The target was a PEP-CTERM sorting domain-containing protein from Sphingomonadaceae, possibly a single domain of it. Its binding site combined exposed strands, neighbouring loops and a hydrophobic helical segment near the start of the chain. The binder was a 94-residue miniprotein. Nothing was measured in a laboratory: every structure and every effect described here was computed.

Target sequence: MAMRMHAIALAALAGTVLTAAPAQAREVTVKVSARAMPWSPAVNRKLPFGRQDGAAPAMVFAGKLFEGVPVKFSATGTTSTAAGGERFGPAGQAGFVTDATRGNSGSWFPSYHADRAGYPAHLNQLIGAFVDADGKVVGKPFLIGARGEAVPPAGAVAITLGINDDIYADNEGEIVVTIDLPSPQVTIQ

Starting binder, the initial running best: NSLIININEEDGSIEITVGDRKFRVPKMSEEEREKLSKEFEKYKDTDEAAKVVAKTMLKKFKQHNVDVDEEDLLDFLKLMFMQLKEQNKQLEEQ

Predicted complex (target, then binder):
Amino acid sequence: MAMRMHAIALAALAGTVLTAAPAQAREVTVKVSARAMPWSPAVNRKLPFGRQDGAAPAMVFAGKLFEGVPVKFSATGTTSTAAGGERFGPAGQAGFVTDATRGNSGSWFPSYHADRAGYPAHLNQLIGAFVDADGKVVGKPFLIGARGEAVPPAGAVAITLGINDDIYADNEGEIVVTIDLPSPQVTIQ
Amino acid sequence: NSLIININEEDGSIEITVGDRKFRVPKMSEEEREKLSKEFEKYKDTDEAAKVVAKTMLKKFKQHNVDVDEEDLLDFLKLMFMQLKEQNKQLEEQ
């Protein structure tokens, strides 16, 4: 099922609307399903978590991300870890710290692999990663929540986003993430 | 110059930003998806397929007087192939 790849190739230039983009602001809005895993565990077998039963991560391709120049995130919306369950914002459940622990799956939460400077991590928390062109995480995954920033390491070409959980099958809801990507001019130091 | 591609999951449209220009690609019809799916079955899940698609897209961008970095486009296509393969694997397991 590769329909999206050819669709992008053929339809990209059938585009019907040209809008002047702001010269200094590159904002991208992306929806993150409550079922989204924060990276592909099949591609990143050294970063295993949970049952790996979630949807593919939300992904934003940004061409060449600029090493050392922070990417800024803000997020709204709610998710639950159970059908019909209580909903929580992107910061997650304040009363449920996951950090470097295992969940009911018997395996780690994604937060186990994250940059621990962002702990405490919480169930339902929005988490991101930078990936290379092969979908491999470069650097460490990072905790976001409702607001955050992360600095791309060398080799990053895309950002993946998902929810800090270890069992995804019954998750409901979505997070809307606004990503403020730096312009090329801000990378010259 | 810079290439940013975001797929709107809500309506399936694609937003492409090249430098300071922004394009919106509407959602494909079922007929277009089926035709492209059959055409793509000729290629294995390899860099070769990405190169072929990239050349087609570059020709289209060039026809609209848009300069796109081929390396960035190839990186994007490789990631999209991988994500689609992951989605297909998950659907088959469900």

## Variant 1

The binder mutations S to D at position 2, Q to T at 83 and N to T at 88 had a neutral predicted effect and were not kept. Position 2, in a loop, only grazed the target with either residue. In the third helix, T83 gave up glutamine's contact with target A56 and hydrogen bond to the P57 backbone, while T88 reached target A2. The glutamine's contacts therefore seemed dispensable.

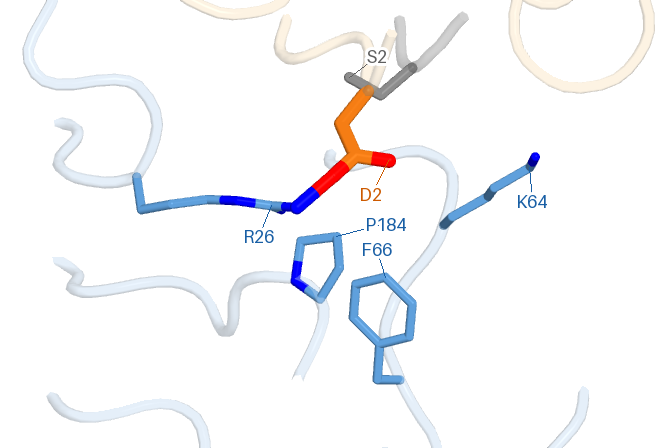
S to D at binder position 2 near target R26, K64, F66 and P184, with the old side chain gray, the new one orange and target residues blue. The close-ups each come from a single predicted structure, whose polar contacts are dashed; only those that persist from model to model count as bonds in the text.

## Variant 2

With I to F at position 7, L to F at 36 and D to F at 75, the predicted effect was strongly negative. No reliable complex emerged. Of the original residues, only D75 in the third helix had steadily touched the target, at F61 and A133. A ring may have crowded that spot, though either other phenylalanine could have disturbed the binder's fold.

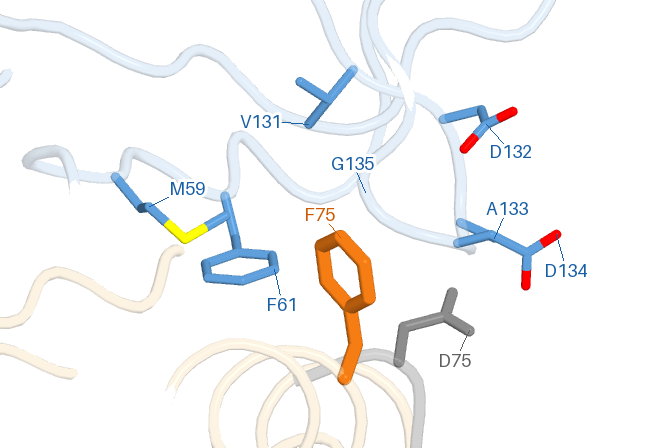
D to F at binder position 75, with target M59, F61 and A133.

## Variant 3

I to T at position 4, L to M at 36 and F to M at 76 gave a negative predicted effect. The binding mode became uncertain. Binder I4, in the first strand, had rested against target R26 and L181, and binder F76 against target F61. Removing a hydrophobic branch and an aromatic ring plausibly loosened both patches.

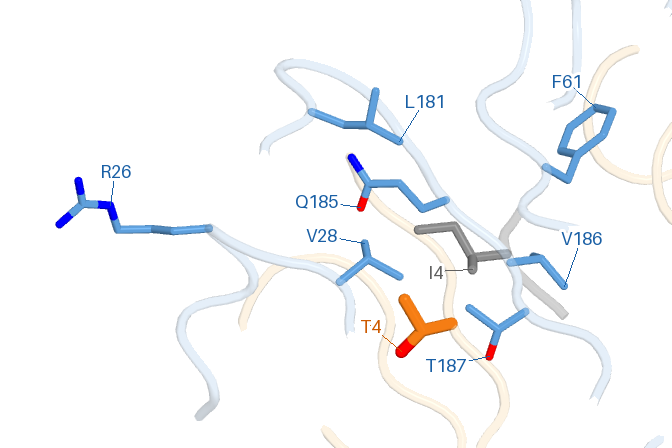
I to T at binder position 4, with target R26, V28, F61 and L181.

## Variant 4

For E to D at position 9, L to K at 79 and L to M at 84, the predicted effect was large and negative. The binder could not be placed reliably. Its E9 had made no lasting contact and L84 had met target R4, but L79 had nestled among target M59, F61 and A133. Burying a charge among those nonpolar residues was a likely cost.

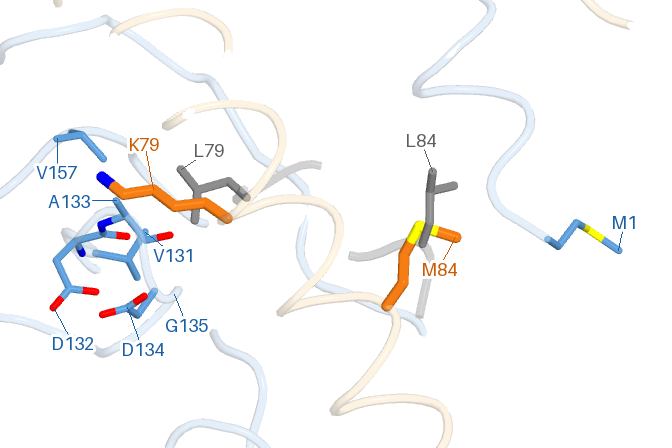
L to K at binder position 79 and L to M at 84, laid onto the earlier pose, with target M1, V131, A133 and V157.

## Variant 5

The predicted effect of I to V at position 5 and E to Q at 32 was positive, and this variant became the running best. In the first strand, V5 kept the backbone hydrogen bond to target F61 and also settled against that residue. Valine suits strands, and its shorter side chain may have allowed a closer fit. Position 32, in the first helix, stayed clear of the target, although losing its charge could have contributed.

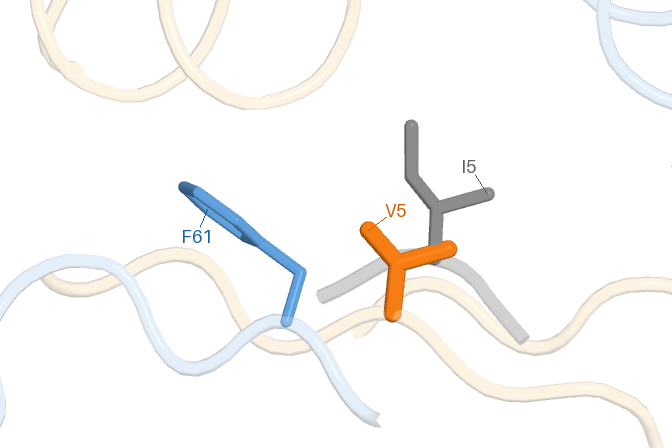
I to V at binder position 5, beside target F61.

## Variant 6

R to H at position 21, L to D at 84 and E to A at 86 were neutral in predicted effect and were set aside. Position 21 remained peripheral. D84 gained a salt bridge to target R4 and hydrogen bonds to the H6 and A7 backbone, while A86 gave up a hydrogen bond to target S40. The binder shifted and its first strand lost packing against target R26, V28 and F61, perhaps cancelling the gains.

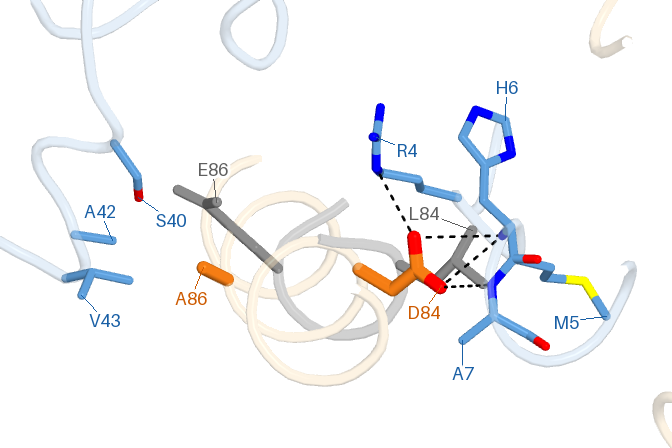
L to D at binder position 84 and E to A at 86, with target R4, H6, A7 and S40.

## Variant 7

Combining I to V at position 4, F to Y at 40 and L to F at 79 had a strongly negative predicted effect. No dependable pose was found. Binder F40 had lain off the interface, but valine shortened the side chain facing target L181, and phenylalanine enlarged the one facing M59, F61 and A133. Shape may have mattered as well as hydrophobicity.

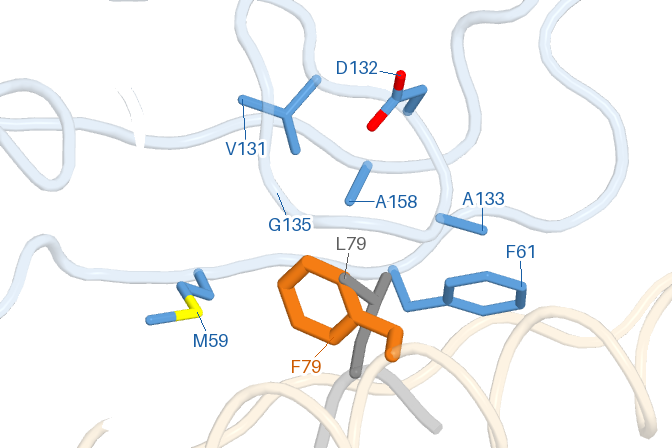
L to F at binder position 79, with target M59, F61, V131 and A133.

## Variant 8

After L to M at position 3 and L to E at 79, the predicted effect was sharply negative. The complex was left unresolved. Both binder leucines had touched target F61. Glutamate, like lysine earlier, brought charge to a nonpolar patch, suggesting that neither sign suited position 79, although methionine may have shared the blame.

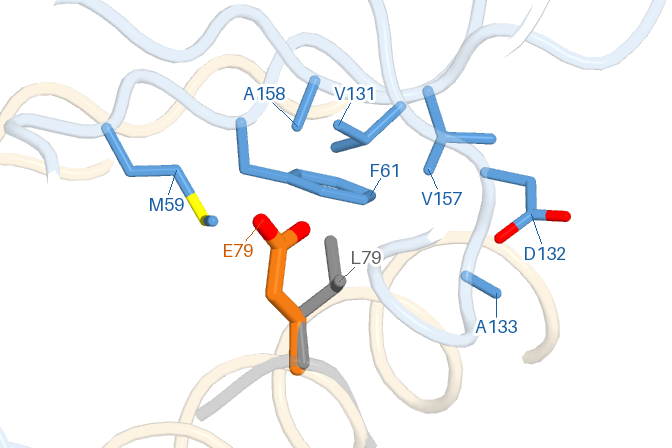
L to E at binder position 79, laid onto the earlier pose, with target M59, F61 and A133.

## Variant 9

R to K at position 21, D to V at 75 and Q to T at 83 produced a large negative predicted effect. The binder had no well-defined placement. Since position 21 was peripheral and T83 had been tolerated before, suspicion fell on V75, replacing the aspartate beside target F61 and A133. Valine is unfavorable in helices and lacks aspartate's polar end.

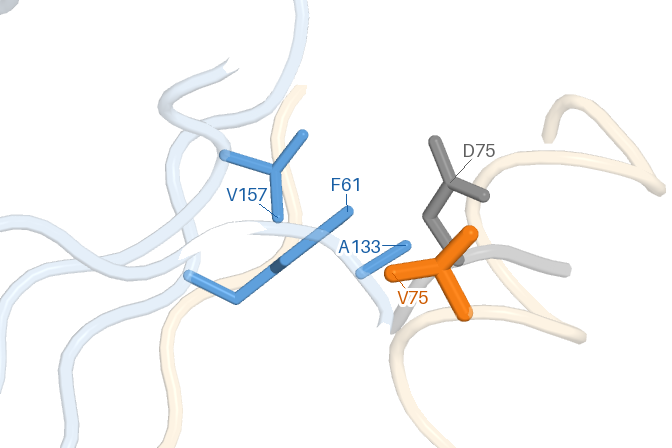
D to V at binder position 75, with target F61, A133 and V157.

## Variant 10

The predicted effect of F to H at position 76, E to P at 86 and N to L at 88 was strongly negative. No trustworthy arrangement appeared. Histidine made the ring facing target F61 more polar, while proline removed the hydrogen bond to target S40 and could have kinked the binder's third helix. Position 88 had made no stable contact.

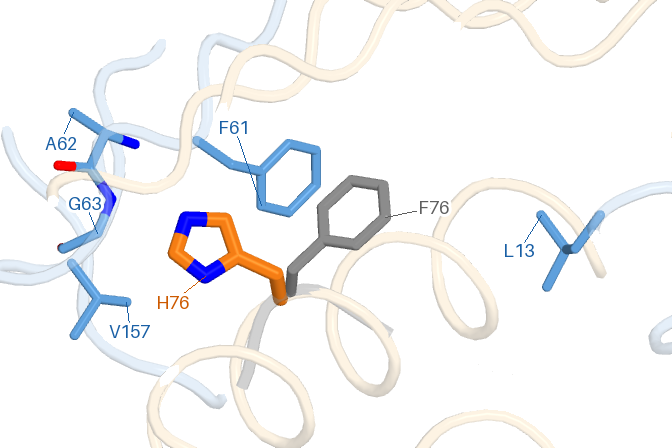
F to H at binder position 76, with target L13, F61 and G63.

## Variant 11

With E to S at position 9, K to R at 22 and Q to F at 90, the predicted effect was strongly positive, giving a new running best. The pose shifted. Loop residue S9 hydrogen-bonded to the backbone of target K31 and S33 and touched P57 and A58, where glutamate had made no lasting contact. Its small size probably let the chains approach, and binder I7 and N8 now reached target M59 and K31.

In the third strand, R22 traded a backbone bond with target A21 for contact with A23 and a hydrogen bond to the E27 backbone. Late in the third helix, F90 lay against target A42 and R45, where glutamine had been unengaged. The mutations' separate shares were unknown.

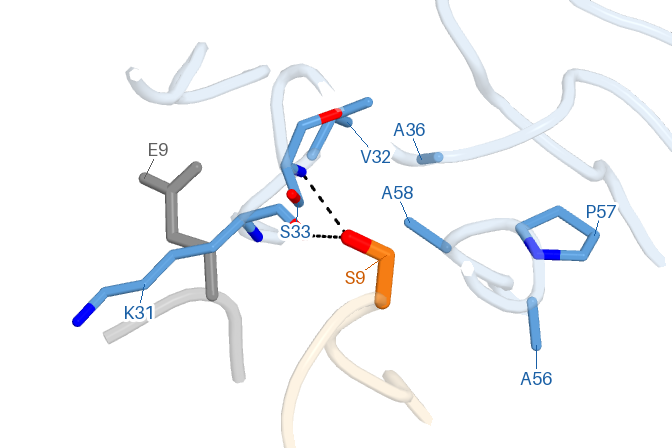
E to S at binder position 9, the old binder laid onto the new pose, with target K31, S33, P57 and A58.

## Variant 12

L to I at position 3 and D to H at 75 had a negative predicted effect. Both still touched target F61, and H75 also kept A133. However, the binder moved, and its N6, S9 and R22 lost packing against target V28, P57 and A23, respectively, while other contacts formed. The altered shapes may have unsettled the wider fit.

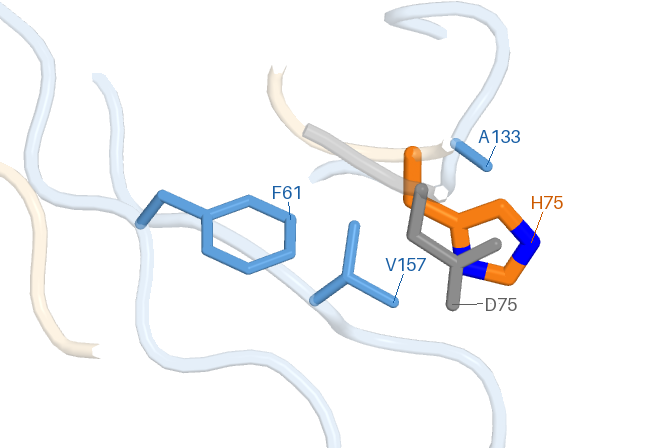
D to H at binder position 75, with target F61, A133 and V157.

## Variant 13

For E to K at position 71, D to L at 72 and L to M at 79, the predicted effect was neutral, so the running best stood. Binder positions 69, 71 and 72 lost their salt bridges or hydrogen bond to target K64. M79 kept contact with target M59 and A133 and reached F61 and A158. A flexible, uncharged chain apparently fitted here, and either offset the polar losses or those bonds mattered little.

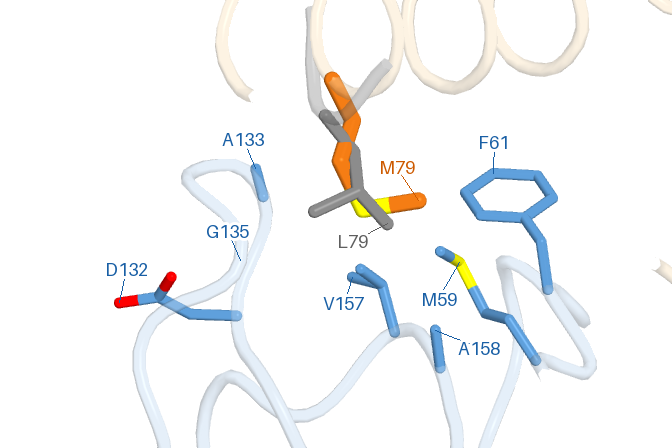
L to M at binder position 79, with target M59, F61, A133 and A158.

## Variant 14

A large negative predicted effect followed L to Y at position 3 and E to Y at 10. Y3 left target F61 for L65 and P184. Y10, also in a loop, lost glutamate's hydrogen bond to target S33 and salt bridge to R35. Binder N6 now paired with target F61, suggesting that the first strand had slipped out of register.

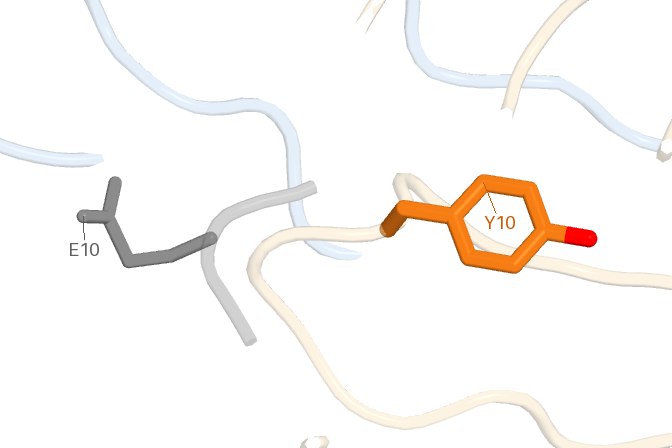
E to Y at binder position 10, the old binder laid onto the new pose, with no target residue close enough to draw.

## Variant 15

M to I at position 57, H to R at 64 and L to D at 91 had a positive predicted effect and were carried forward as the running best. In the second helix, I57 lost methionine's contact with target L13, while R64 touched target L18 as histidine had. D91 replaced a leucine that had been off the interface and only brushed target M1. These contacts did not explain the gain.

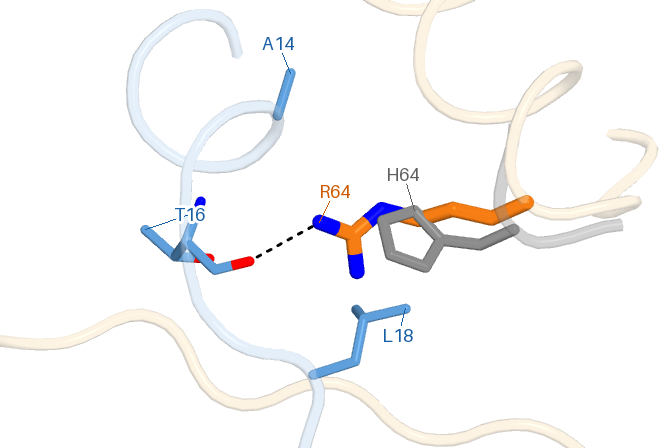
H to R at binder position 64, with target A14, T16 and L18.

## Variant 16

The predicted effect was negative for S to D at position 2, N to A at 6 and E to K at 93. D2 stayed against target L65. A6 touched target V30 but lost asparagine's contact with V28 and hydrogen bond to the T29 backbone. K93 broke the salt bridge to target R45, and the pose shifted. Charge reversal beside that arginine was a plausible cause.

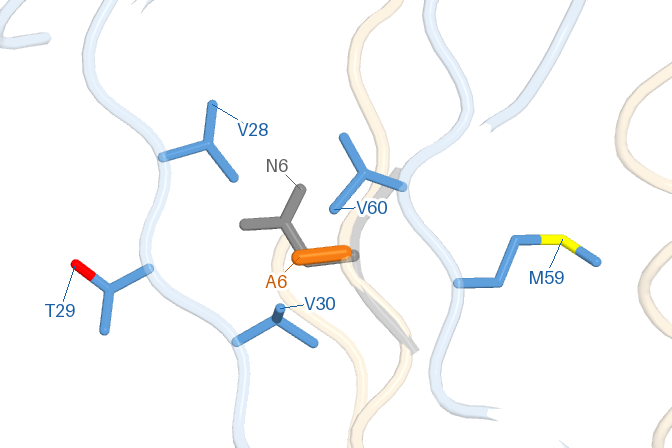
N to A at binder position 6, with target V28, T29 and V30.

## Variant 17

N to A at position 6, I to V at 7 and M to I at 82 were neutral in predicted effect and were not adopted. A6 again exchanged target V28 and T29 for V30. V7 lost target H6 but kept its packing and backbone bond with M59, and I82 still touched target D134. With A6 tolerated here and D2 earlier, K93 looked the likelier liability in the previous variant.

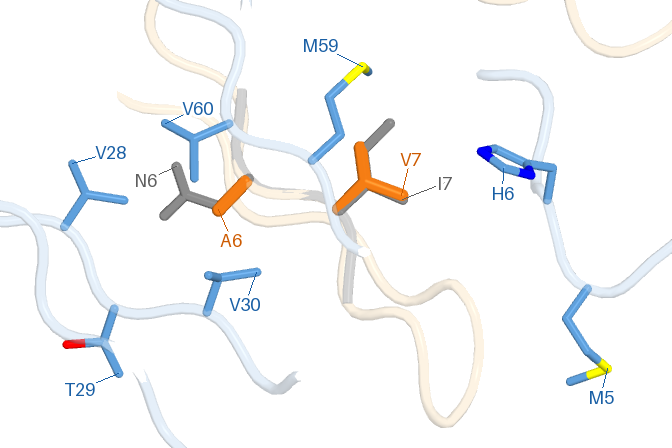
N to A at binder position 6 and I to V at 7, with target H6, T29, V30 and M59.

## Variant 18

With F to L at position 40 and K to Q at 60, the predicted effect was neutral, leaving the running best unchanged. L40 newly touched target M5, while Q60 lost lysine's glancing contact with target A14 and G15. As the pose shifted, binder L79 gained target F61 but lost its backbone bond to A133, apparently part of an even exchange.

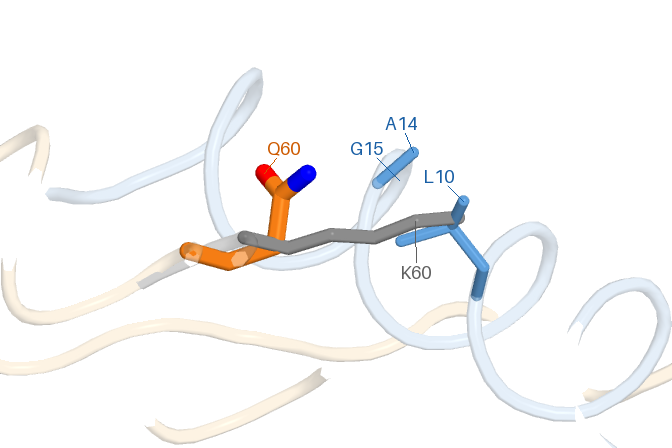
K to Q at binder position 60, with target L10, A14 and G15.

## The final design

Variant 15 was the best overall, with a confidently modelled interface and a large predicted improvement over the start. It carried V5, S9, R22, Q32, I57, R64, F90 and D91.

Final binder: NSLIVNINSEDGSIEITVGDRRFRVPKMSEEQREKLSKEFEKYKDTDEAAKVVAKTILKKFKQRNVDVDEEDLLDFLKLMFMQLKEQNKFDEEQ

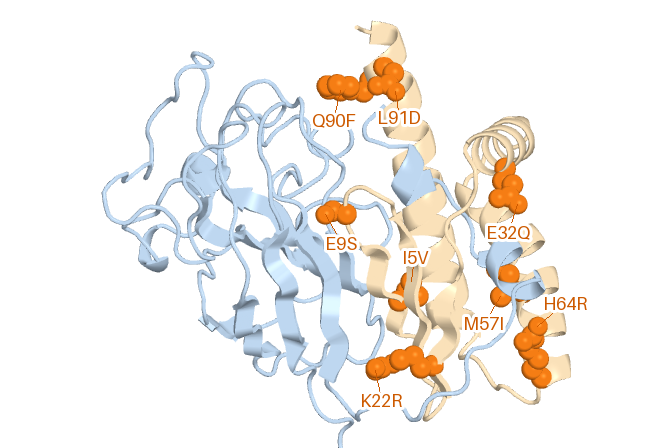
The final complex, with the target pale blue, the binder pale orange and side chains that differ from the start as orange spheres.

## What the target wants

The predictions favored a binder strand paired with the target's backbone, through V5 to target F61, I7 to M59 and a small S9 to K31. Hydrophobic L3 and I4 preceded it or lay at its start, against target F61, L65 and L181. On the third helix, they favored aspartate at 75 and phenylalanine at 76 against target F61, and leucine or methionine at 79 against M59 and A133. Binder F90 and an acidic residue at 93 extended the interface to target A42 and R45, while binder F23, F61 and R64 covered target L13 and L18. The acidic contacts with target K64 appeared more negotiable.

The predictions argued against charge or a ring at binder position 79, replacing D75 or F76, tyrosines at 3 and 10, proline at 86 and a positive charge facing target R45. Because mutations always came in groups, each of these preferences remained an inference.